# Nanobody variants against a bacterial DUF559 domain-containing protein

The target, a DUF559 domain-containing protein from bacteria: MQRKWIFARKLRNEATDAEQHLWRYLRREQLAGFKFRRQYPIAGYIVDFVCLSARLVLELDGGQHLDALSYDIKRTQALESEGYRVLRFWNDDVLLRREAVLEEVLRHLPRGDEGG

The starting nanobody, numbered sequentially like the target: EVQLVESGGGLVQPGGSLTLSCAASGFTISSWPMAWYRQAPGKKRELVAGITGGGGTNYMDSVKGRFTISRDNAKNSVYLQMNSLRAEDTAVYYCATTPRSTLFFPEGGKADLWGQGTLVTVSS

The two are predicted to dock like this:
């Protein structure tokens, strides 16, 4: 009884660890001055992170199977229909390759004279 | 009918070059990350190069400076230019993608769609 509940809580805590890890680098407008919010409701979903001014949603994932694929597609379509761009990252990438994650996020944030 | 089809593999001498192509059908690649993996006999499949929807690239250390991944959205295709080929580059090369991750695929092949592969043999 308790072992199954403890195991499920451990899995949830590991996903929370990736979210907390990324938040440390998004909070307080430290990513190019953009404000991110956590656990924000959009289009009937609670998204992991959003920058409202850039209409950019960030979603973290623990590596789901086929059922998660169809849900991810439906979720992304709903968010895009509300005008948001959705970026998705595996939890492992956030924990082990954080700089690459942040660089990809930056590529989708508005930059004034960054044109070529 | 979502699919990926690789082409351009073949036999080449050490120091030679090849260009691999991956044509996608049933979806538009411009919003999806694309990657090349390879698998040599007796070895696990490994990430060679990836390109994100935003254009960011990543390469395994042993191919940096020799291989270049690129995409052509008008042709719905991704390419791998392989220069200065070595015997250890001999492998089946696979094109892969997923709508579930924006970055290049992590090691271990979490891609949802895979091509059939194209064989590259580097031998004198």
């Amino acid at each position: 009884m308790q072992r199954k509940w403890i195991f499920a809580r451990k899995l949830r805590n590991e996903a929370t660890d990736a979210e907390q890890h990324l938040w440390r680098y998004l909070r307080r407008e430290q990513l190019a001055g953009f404000k991110f919010r956590r656990q924000y409701p959009i289009a009937g979903y609670i998204v992991d992170f959003v920058c409202l001014s850039a209409r950019l949603v960030l979603e973290l994932d623990g590596g789901q199977h086929l059922d998660a694929l169809s849900y991810d597609i439906k979720r992304t379509q709903a968010l895009e229909s509300e005008g948001y761009r959705v970026l998705r990252f595996w939890n492992d990438d956030v924990l082990l390759r954080r700089e690459a994650v942040l660089e990809e996020v930056l590529r989708h944030l508005p930059r004034g004279d960054e044109g070529g | 009918e979502v699919q990926l089809v690789e082409s351009g593999g073949g036999l080449v001498q050490p120091g030679g070059s090849l260009t691999l192509s991956c044509a996608a059908s049933g979806f538009t690649i411009s919003s999806w990350p694309m990657a090349w993996y390879r698998q040599a006999p007796g070895k696990k499949r490994e990430l060679v190069a990836g390109i994100t929807g935003g254009g960011g690239t990543n390469y395994m250390d042993s191919v940096k400076g020799r291989f270049t991944i690129s995409r052509d959205n008008a042709k719905n295709s991704v390419y791998l230019q392989m220069n200065s080929l070595r015997a250890e580059d001999t492998a089946v090369y696979y094109c892969a993608t997923t709508p579930r991750s924006t970055l290049f695929f992590p090691e271990g092949g979490k891609a949802d769609l895979w091509g059939q592969g194209t064989l590259v043999t580097v031998s004198s």

None of these binders has been made or tested, so every structure and outcome is computed rather than measured.

## F104G

Which is predicted to bind more strongly, F104G or the starting design?

The starting design, which remains the running best. The binder's Phe104, in CDR3, has no lasting contact with the target, yet with glycine there the nanobody cannot be placed reliably. The contacts do not explain the loss.

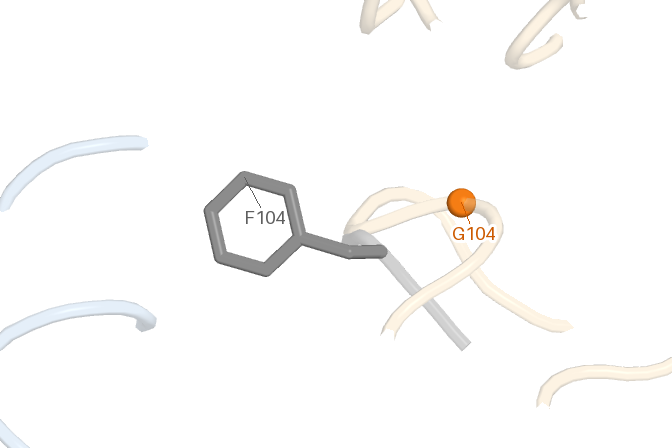
F104G, with no target residue near enough to draw; close-ups show the old side chain in gray, the new one in orange and target residues in blue. Throughout, dashed lines are the polar contacts of just the one model drawn; a bond that most other predictions lack is treated as absent in the text.

## S31K, G54T, R100K and D112Y

Should these four swaps go into an affinity-maturation round?

No; they are predicted to undermine binding. The binder's Ser31 and Asp112 only graze the target, but its Gly54 backbone hydrogen-bonds to target Glu104. Its Arg100 rests against target Asp72 and Trp90 and bonds to the backbone of target His65. The variant has no dependable pose, and no single swap can be blamed.

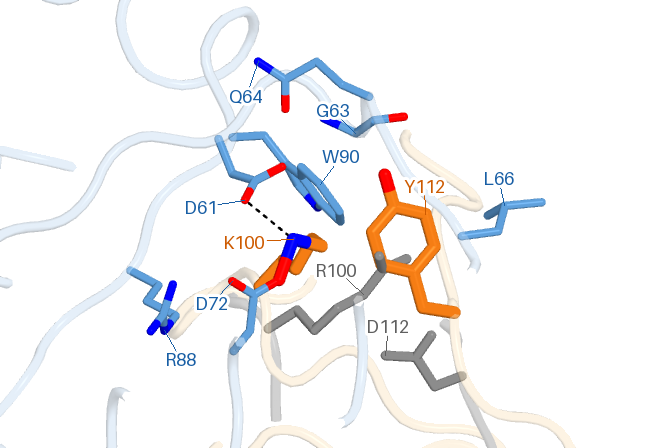
R100K and D112Y, with target residues including Asp61, Asp72, Arg88 and Trp90.

## R100L

What is the predicted effect of R100L on binding?

Decline. Leucine keeps a hydrocarbon surface at this CDR3 position but cannot make arginine's hydrogen bond to target His65 or offer a positive charge beside target Asp72. Losing that reach and polarity may be why the variant's placement becomes uncertain.

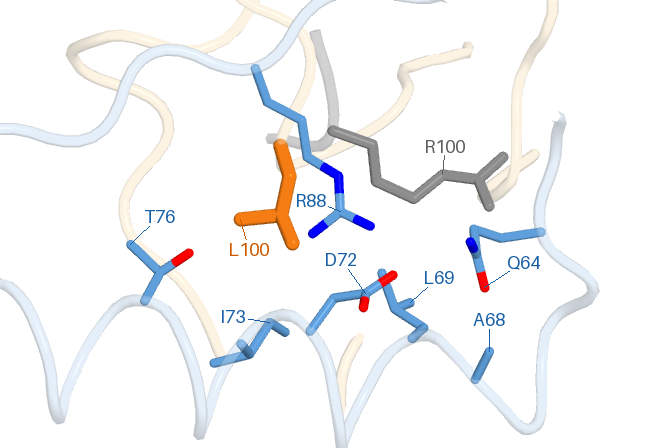
R100L, with target residues including Leu69, Asp72, Ile73 and Arg88.

## S101I and T102S

How does S101I with T102S rank against the running best?

They look equivalent in predicted binding, so neither swap is kept. Binder Ile101 touches target Arg88 and Phe89 as well as Trp90, which serine already reaches. Binder Ser102 preserves threonine's hydrogen bonds to the backbone of target Arg88, suggesting that either small hydroxyl residue serves. Elsewhere, binder Lys110 loses its salt bridge to target Asp92.

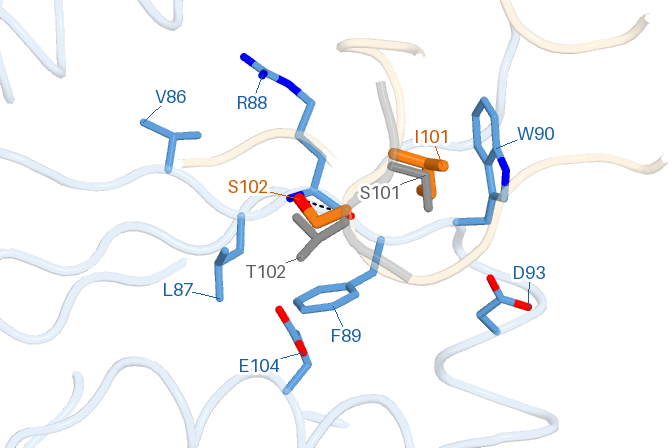
S101I and T102S, with target Leu87, Arg88, Phe89 and Trp90 among the residues drawn.

## S101R and F104N

Are S101R and F104N worth carrying forward?

No; the pair is expected to weaken binding. A long, charged arginine replaces the binder's small Ser101 against target Trp90, while asparagine replaces a binder ring with no stable partner. No reliable complex emerges. Crowding at position 101 is possible, but removing binder Phe104 is unfavorable even alone in this background.

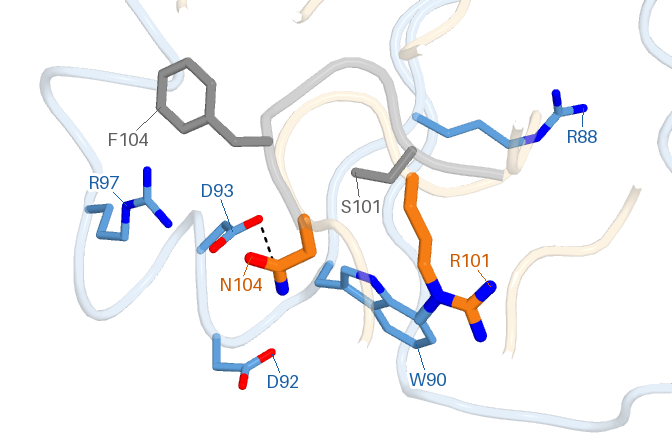
S101R and F104N, shown with target Arg88, Trp90, Asp92, Asp93 and Arg97.

## L103H and K110Y

What verdict describes modelled binding after L103H and K110Y?

Weaker. The binder's Leu103 sits on a largely hydrophobic target patch of Phe89, Ala100 and Val101, also touching Asp93 and Glu104. Polar histidine probably suits that patch less well. Tyrosine also cannot form binder Lys110's salt bridge, and without a trustworthy pose the two effects stay entangled.

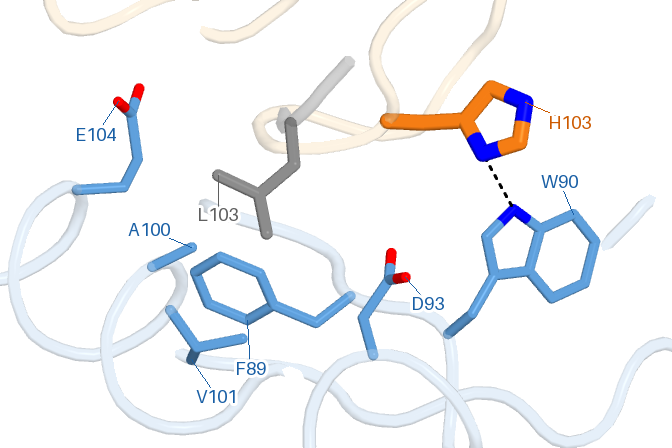
L103H, with target residues including Phe89, Ala100, Val101 and Glu104.

## S31T

Which has the stronger predicted binding, S31T or the running best?

The variant appears stronger and becomes the running best. In CDR1, the binder's Ser31 only brushes target Arg85. Threonine packs against target Arg85 and Leu87 and hydrogen-bonds to the backbone of Val86 between them. Its extra methyl group plausibly fills space along this strand while steadying the hydroxyl for bonding.

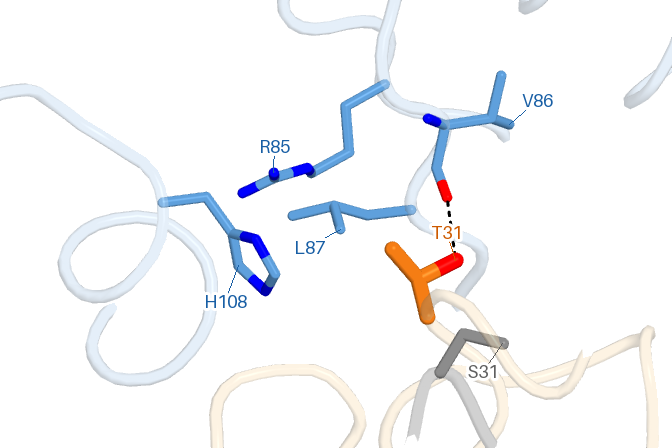
S31T beside target Arg85, Val86, Leu87 and His108.

## S30N, T52R, G56D and P106D

Does this set belong in an affinity-maturation round?

No; it lowers predicted binding. In CDR2, binder Thr52 packs against and hydrogen-bonds to target Glu104, whereas arginine hardly meets it. Binder Asp56 gains a salt bridge to target Arg107 but brings a negative charge near that same glutamate. The swaps at binder positions 30 and 106 change little in contact.

Disturbance around target Glu104 may outweigh the gains, which also include binder Val2 against target Ile73 and a bond from the binder's Pro99 backbone to target Arg88.

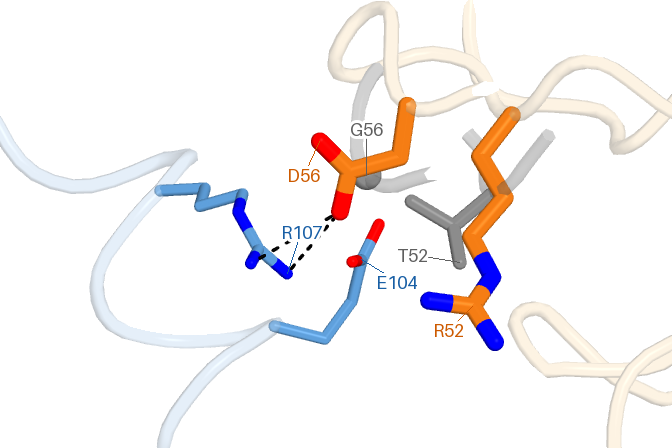
T52R and G56D with target Glu104 and Arg107.

## S30R and S101A

What do S30R and S101A mean for computed binding?

Decline. Binder Ala101 keeps serine's contact with target Trp90, and the binder's Pro99 backbone gains a bond to target Arg88. Binder Ser30 only skims target Glu80, while its replacement lies against target Arg85. Repulsion between the two arginines is a plausible cause, though it is not isolated.

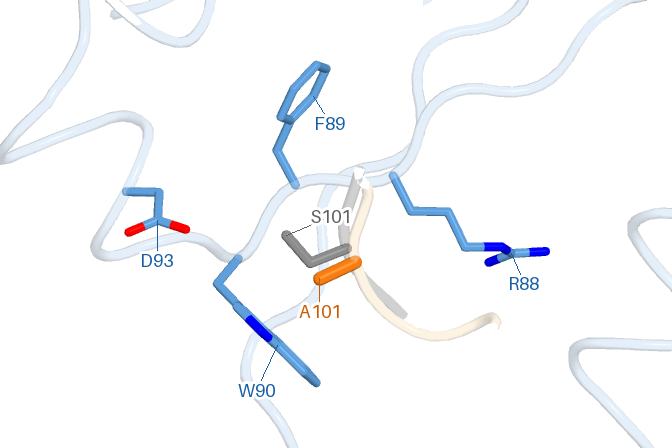
S101A with target Arg88, Phe89, Trp90 and Asp93.

## L103I and K110E

Which is expected to bind more tightly, L103I with K110E or the running best?

Neither; they look about equal, and the running best stands. Binder Ile103 keeps leucine's contacts with target Phe89 and Glu104 but loses Ala100 and Val101. Binder Glu110 gives up lysine's contacts with target Trp90 and Asp92, while binder Pro99 again bonds to target Arg88. The lysine's salt bridge therefore seems dispensable.

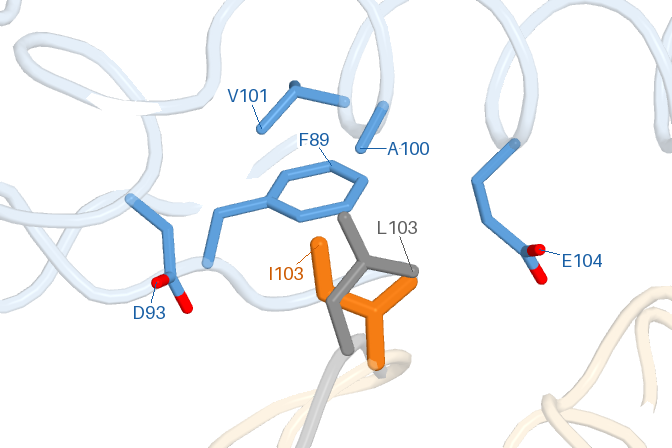
L103I with target Phe89, Asp93, Ala100, Val101 and Glu104.

## R100D

Should R100D be taken forward?

No; it is predicted to undermine binding severely. In the running best, binder Arg100 lies against target Trp90, and with aspartate no convincing pose is found. A short acidic side chain offers little surface to that ring and may be repelled by the target's nearby Asp61 and Asp72.

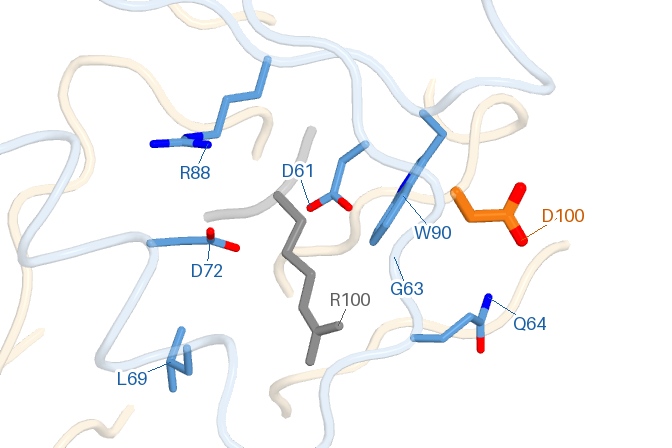
R100D laid onto the earlier design's pose, with target residues including Asp61, Asp72, Arg88 and Trp90.

## G54R and T102M

Put briefly, what happens to predicted binding with G54R and T102M?

A steep decline. The binder's Gly54 backbone bonds to Glu104 and His108 on a target helix. Its Thr102 fits against target Leu87, Phe89 and Glu104 while bonding to the Arg88 backbone. Both swaps add bulk, and methionine removes a hydroxyl, so either could explain why the variant cannot be placed with confidence.

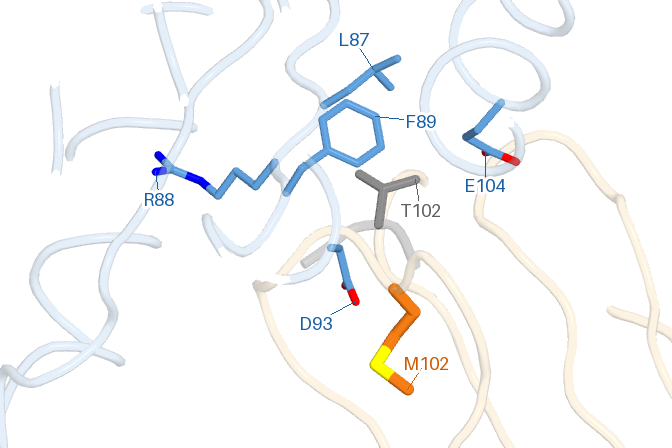
T102M laid onto the earlier design's pose, with target residues including Leu87, Arg88, Phe89 and Glu104.

## G54Q and S101Q

How does G54Q with S101Q compare with the running best?

The running best is predicted to bind far more strongly. Glutamines replace two small binder residues, one at the target helix and one against target Trp90, leaving no reliable pose. Since position 101 accepts isoleucine in an earlier pair, suspicion leans toward the loss of glycine, without proof.

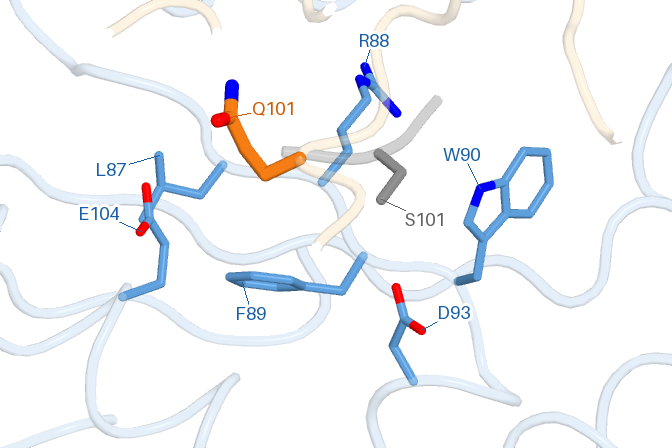
S101Q, with target residues including Leu87, Arg88, Phe89 and Trp90.

## G54L, G55R, P99M and L103F

Should this combination enter affinity maturation?

No; modelled binding falls sharply, and the pose is unresolved. Binder Gly54 again gains a side chain, and arginine replaces Gly55 near the like-charged target Arg107. In CDR3, methionine replaces the rigid proline resting on target Leu69, and phenylalanine brings more bulk to the hydrophobic patch. Any of these could contribute.

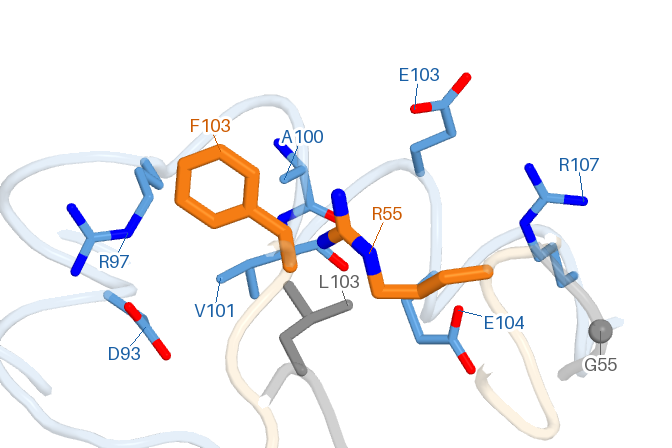
L103F and G55R laid onto the earlier design's pose, with target residues including Ala100, Val101, Glu104 and Arg107.

## W32Y, G54E, L103P and K110E

What, in short, is the predicted consequence of these four swaps?

A large decline, with no credible placement. Binder Glu54 would put an acid beside target Glu104, and binder Pro103 would constrain CDR3 while removing much of leucine's packing surface. These seem likelier causes than the others, since binder Trp32 has no persistent contact here and K110E is tolerated alongside L103I.

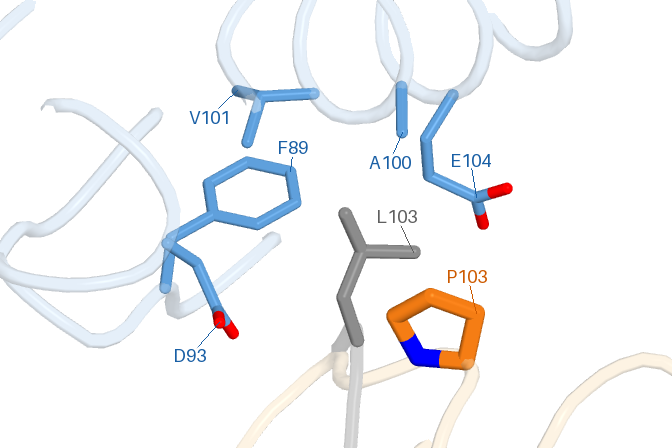
L103P with target Phe89, Asp93, Ala100, Val101 and Glu104.

## P33A, R100Y, F104G and K110E

Which ranks higher for predicted binding, this variant or the running best?

The variant, so all four swaps join S31T in the running best. Where binder Arg100 rests only on target Trp90, Tyr100 packs against target Asp61, Arg88, Phe89 and Trp90 and hydrogen-bonds to Asp61. A broad ring with a polar tip seems well suited to this mixed aromatic and charged surface. Binder Ala33, Gly104 and Glu110 make no lasting contacts, so the salt bridge to target Asp92 is gone.

The pose also shifts. Binder Ser101 leaves target Trp90 and takes over from Thr102 both the contact with target Leu87 and the backbone pairing with target Arg88. Binder Thr31 adds packing against target Val86. The new arrangement may be why F104G, unfavorable alone, is now accommodated, but no single swap can be credited.

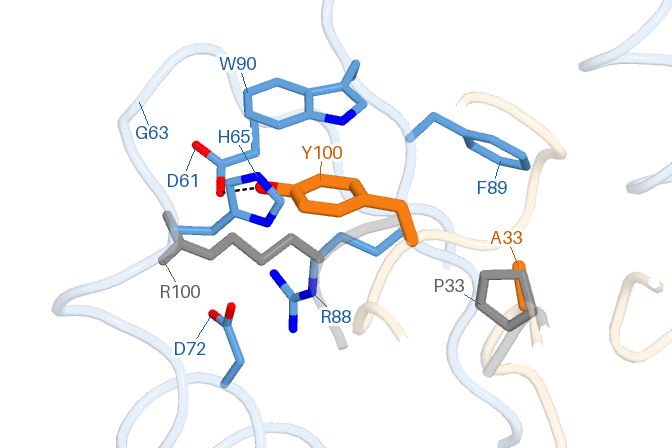
R100Y and P33A, with target residues including Asp61, Arg88, Phe89 and Trp90.

## G55N and P106L

Should G55N and P106L be kept?

Yes; they are predicted to boost binding greatly, and both enter the running best. Binder Gly55 only grazes target Arg107 and Pro106 has no stable contact, and neither replacement holds on to the target.

The gains lie elsewhere. Binder Tyr100 bonds to the backbone of target Gly63, the binder's Gly104 backbone bonds to target Asp93, and binder Phe105 settles against target Trp90, while binder Pro99 leaves target Asp72. Removing a proline may let CDR3 fit more closely, although the two swaps are not separated.

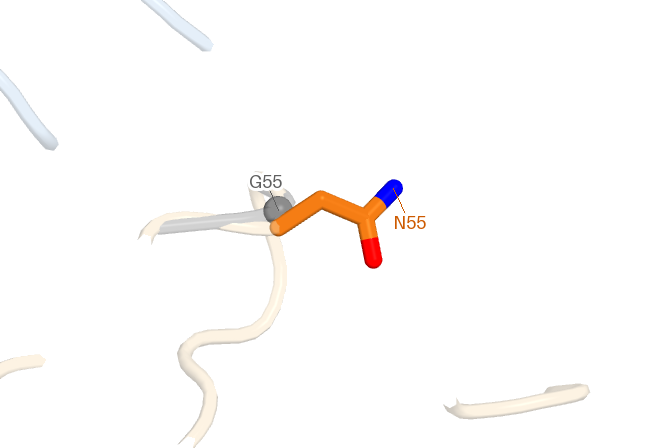
G55N, with no target residue near enough to draw.

## What does this target want from a binder?

The best design overall carries S31T, P33A, G55N, R100Y, F104G, P106L and K110E, and is predicted to bind far more strongly than the start: EVQLVESGGGLVQPGGSLTLSCAASGFTISTWAMAWYRQAPGKKRELVAGITGGNGTNYMDSVKGRFTISRDNAKNSVYLQMNSLRAEDTAVYYCATTPYSTLGFLEGGEADLWGQGTLVTVSS

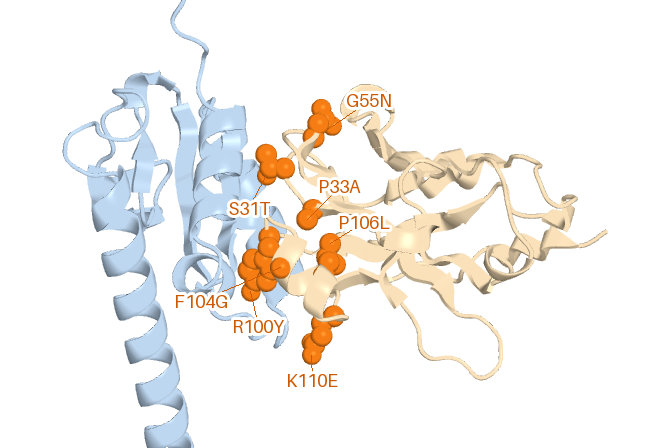
The whole final complex, with the target in pale blue, the binder in pale orange and side chains that differ from the start as orange spheres.

The predictions favor a binder that follows the target strand from Arg85 to Trp90. At one end, threonine at binder position 31 supplies packing and a hydrogen bond, and is the only gain traced to a single swap. At the other, binder Tyr100 and Phe105 bring aromatic rings to target Trp90. Between them, small hydroxyl residues fit: binder Ser101 pairs with the target's Arg88 backbone, while Thr102 meets target Phe89 and Val101 and bonds to Asp93, taking the patch that binder Leu103 occupies before the shift.

Against the helix bearing target Glu104 and His108, the predictions favor keeping the binder's compact Thr52 and Gly54. Every variant replacing either fares worse, though always with other swaps present. Binder Phe27, Trp32 and Pro99 add hydrophobic cover over target Leu69 and Ile73, and binder Asp112 bonds to target His65.

The predictions disfavor leucine and especially aspartate at binder position 100. More tentatively, they argue against bulk at binder positions 54 and 102, and against like charges beside target Arg85 or Glu104. Close packing and backbone hydrogen bonds appear to count for more here than a salt bridge to target Asp92.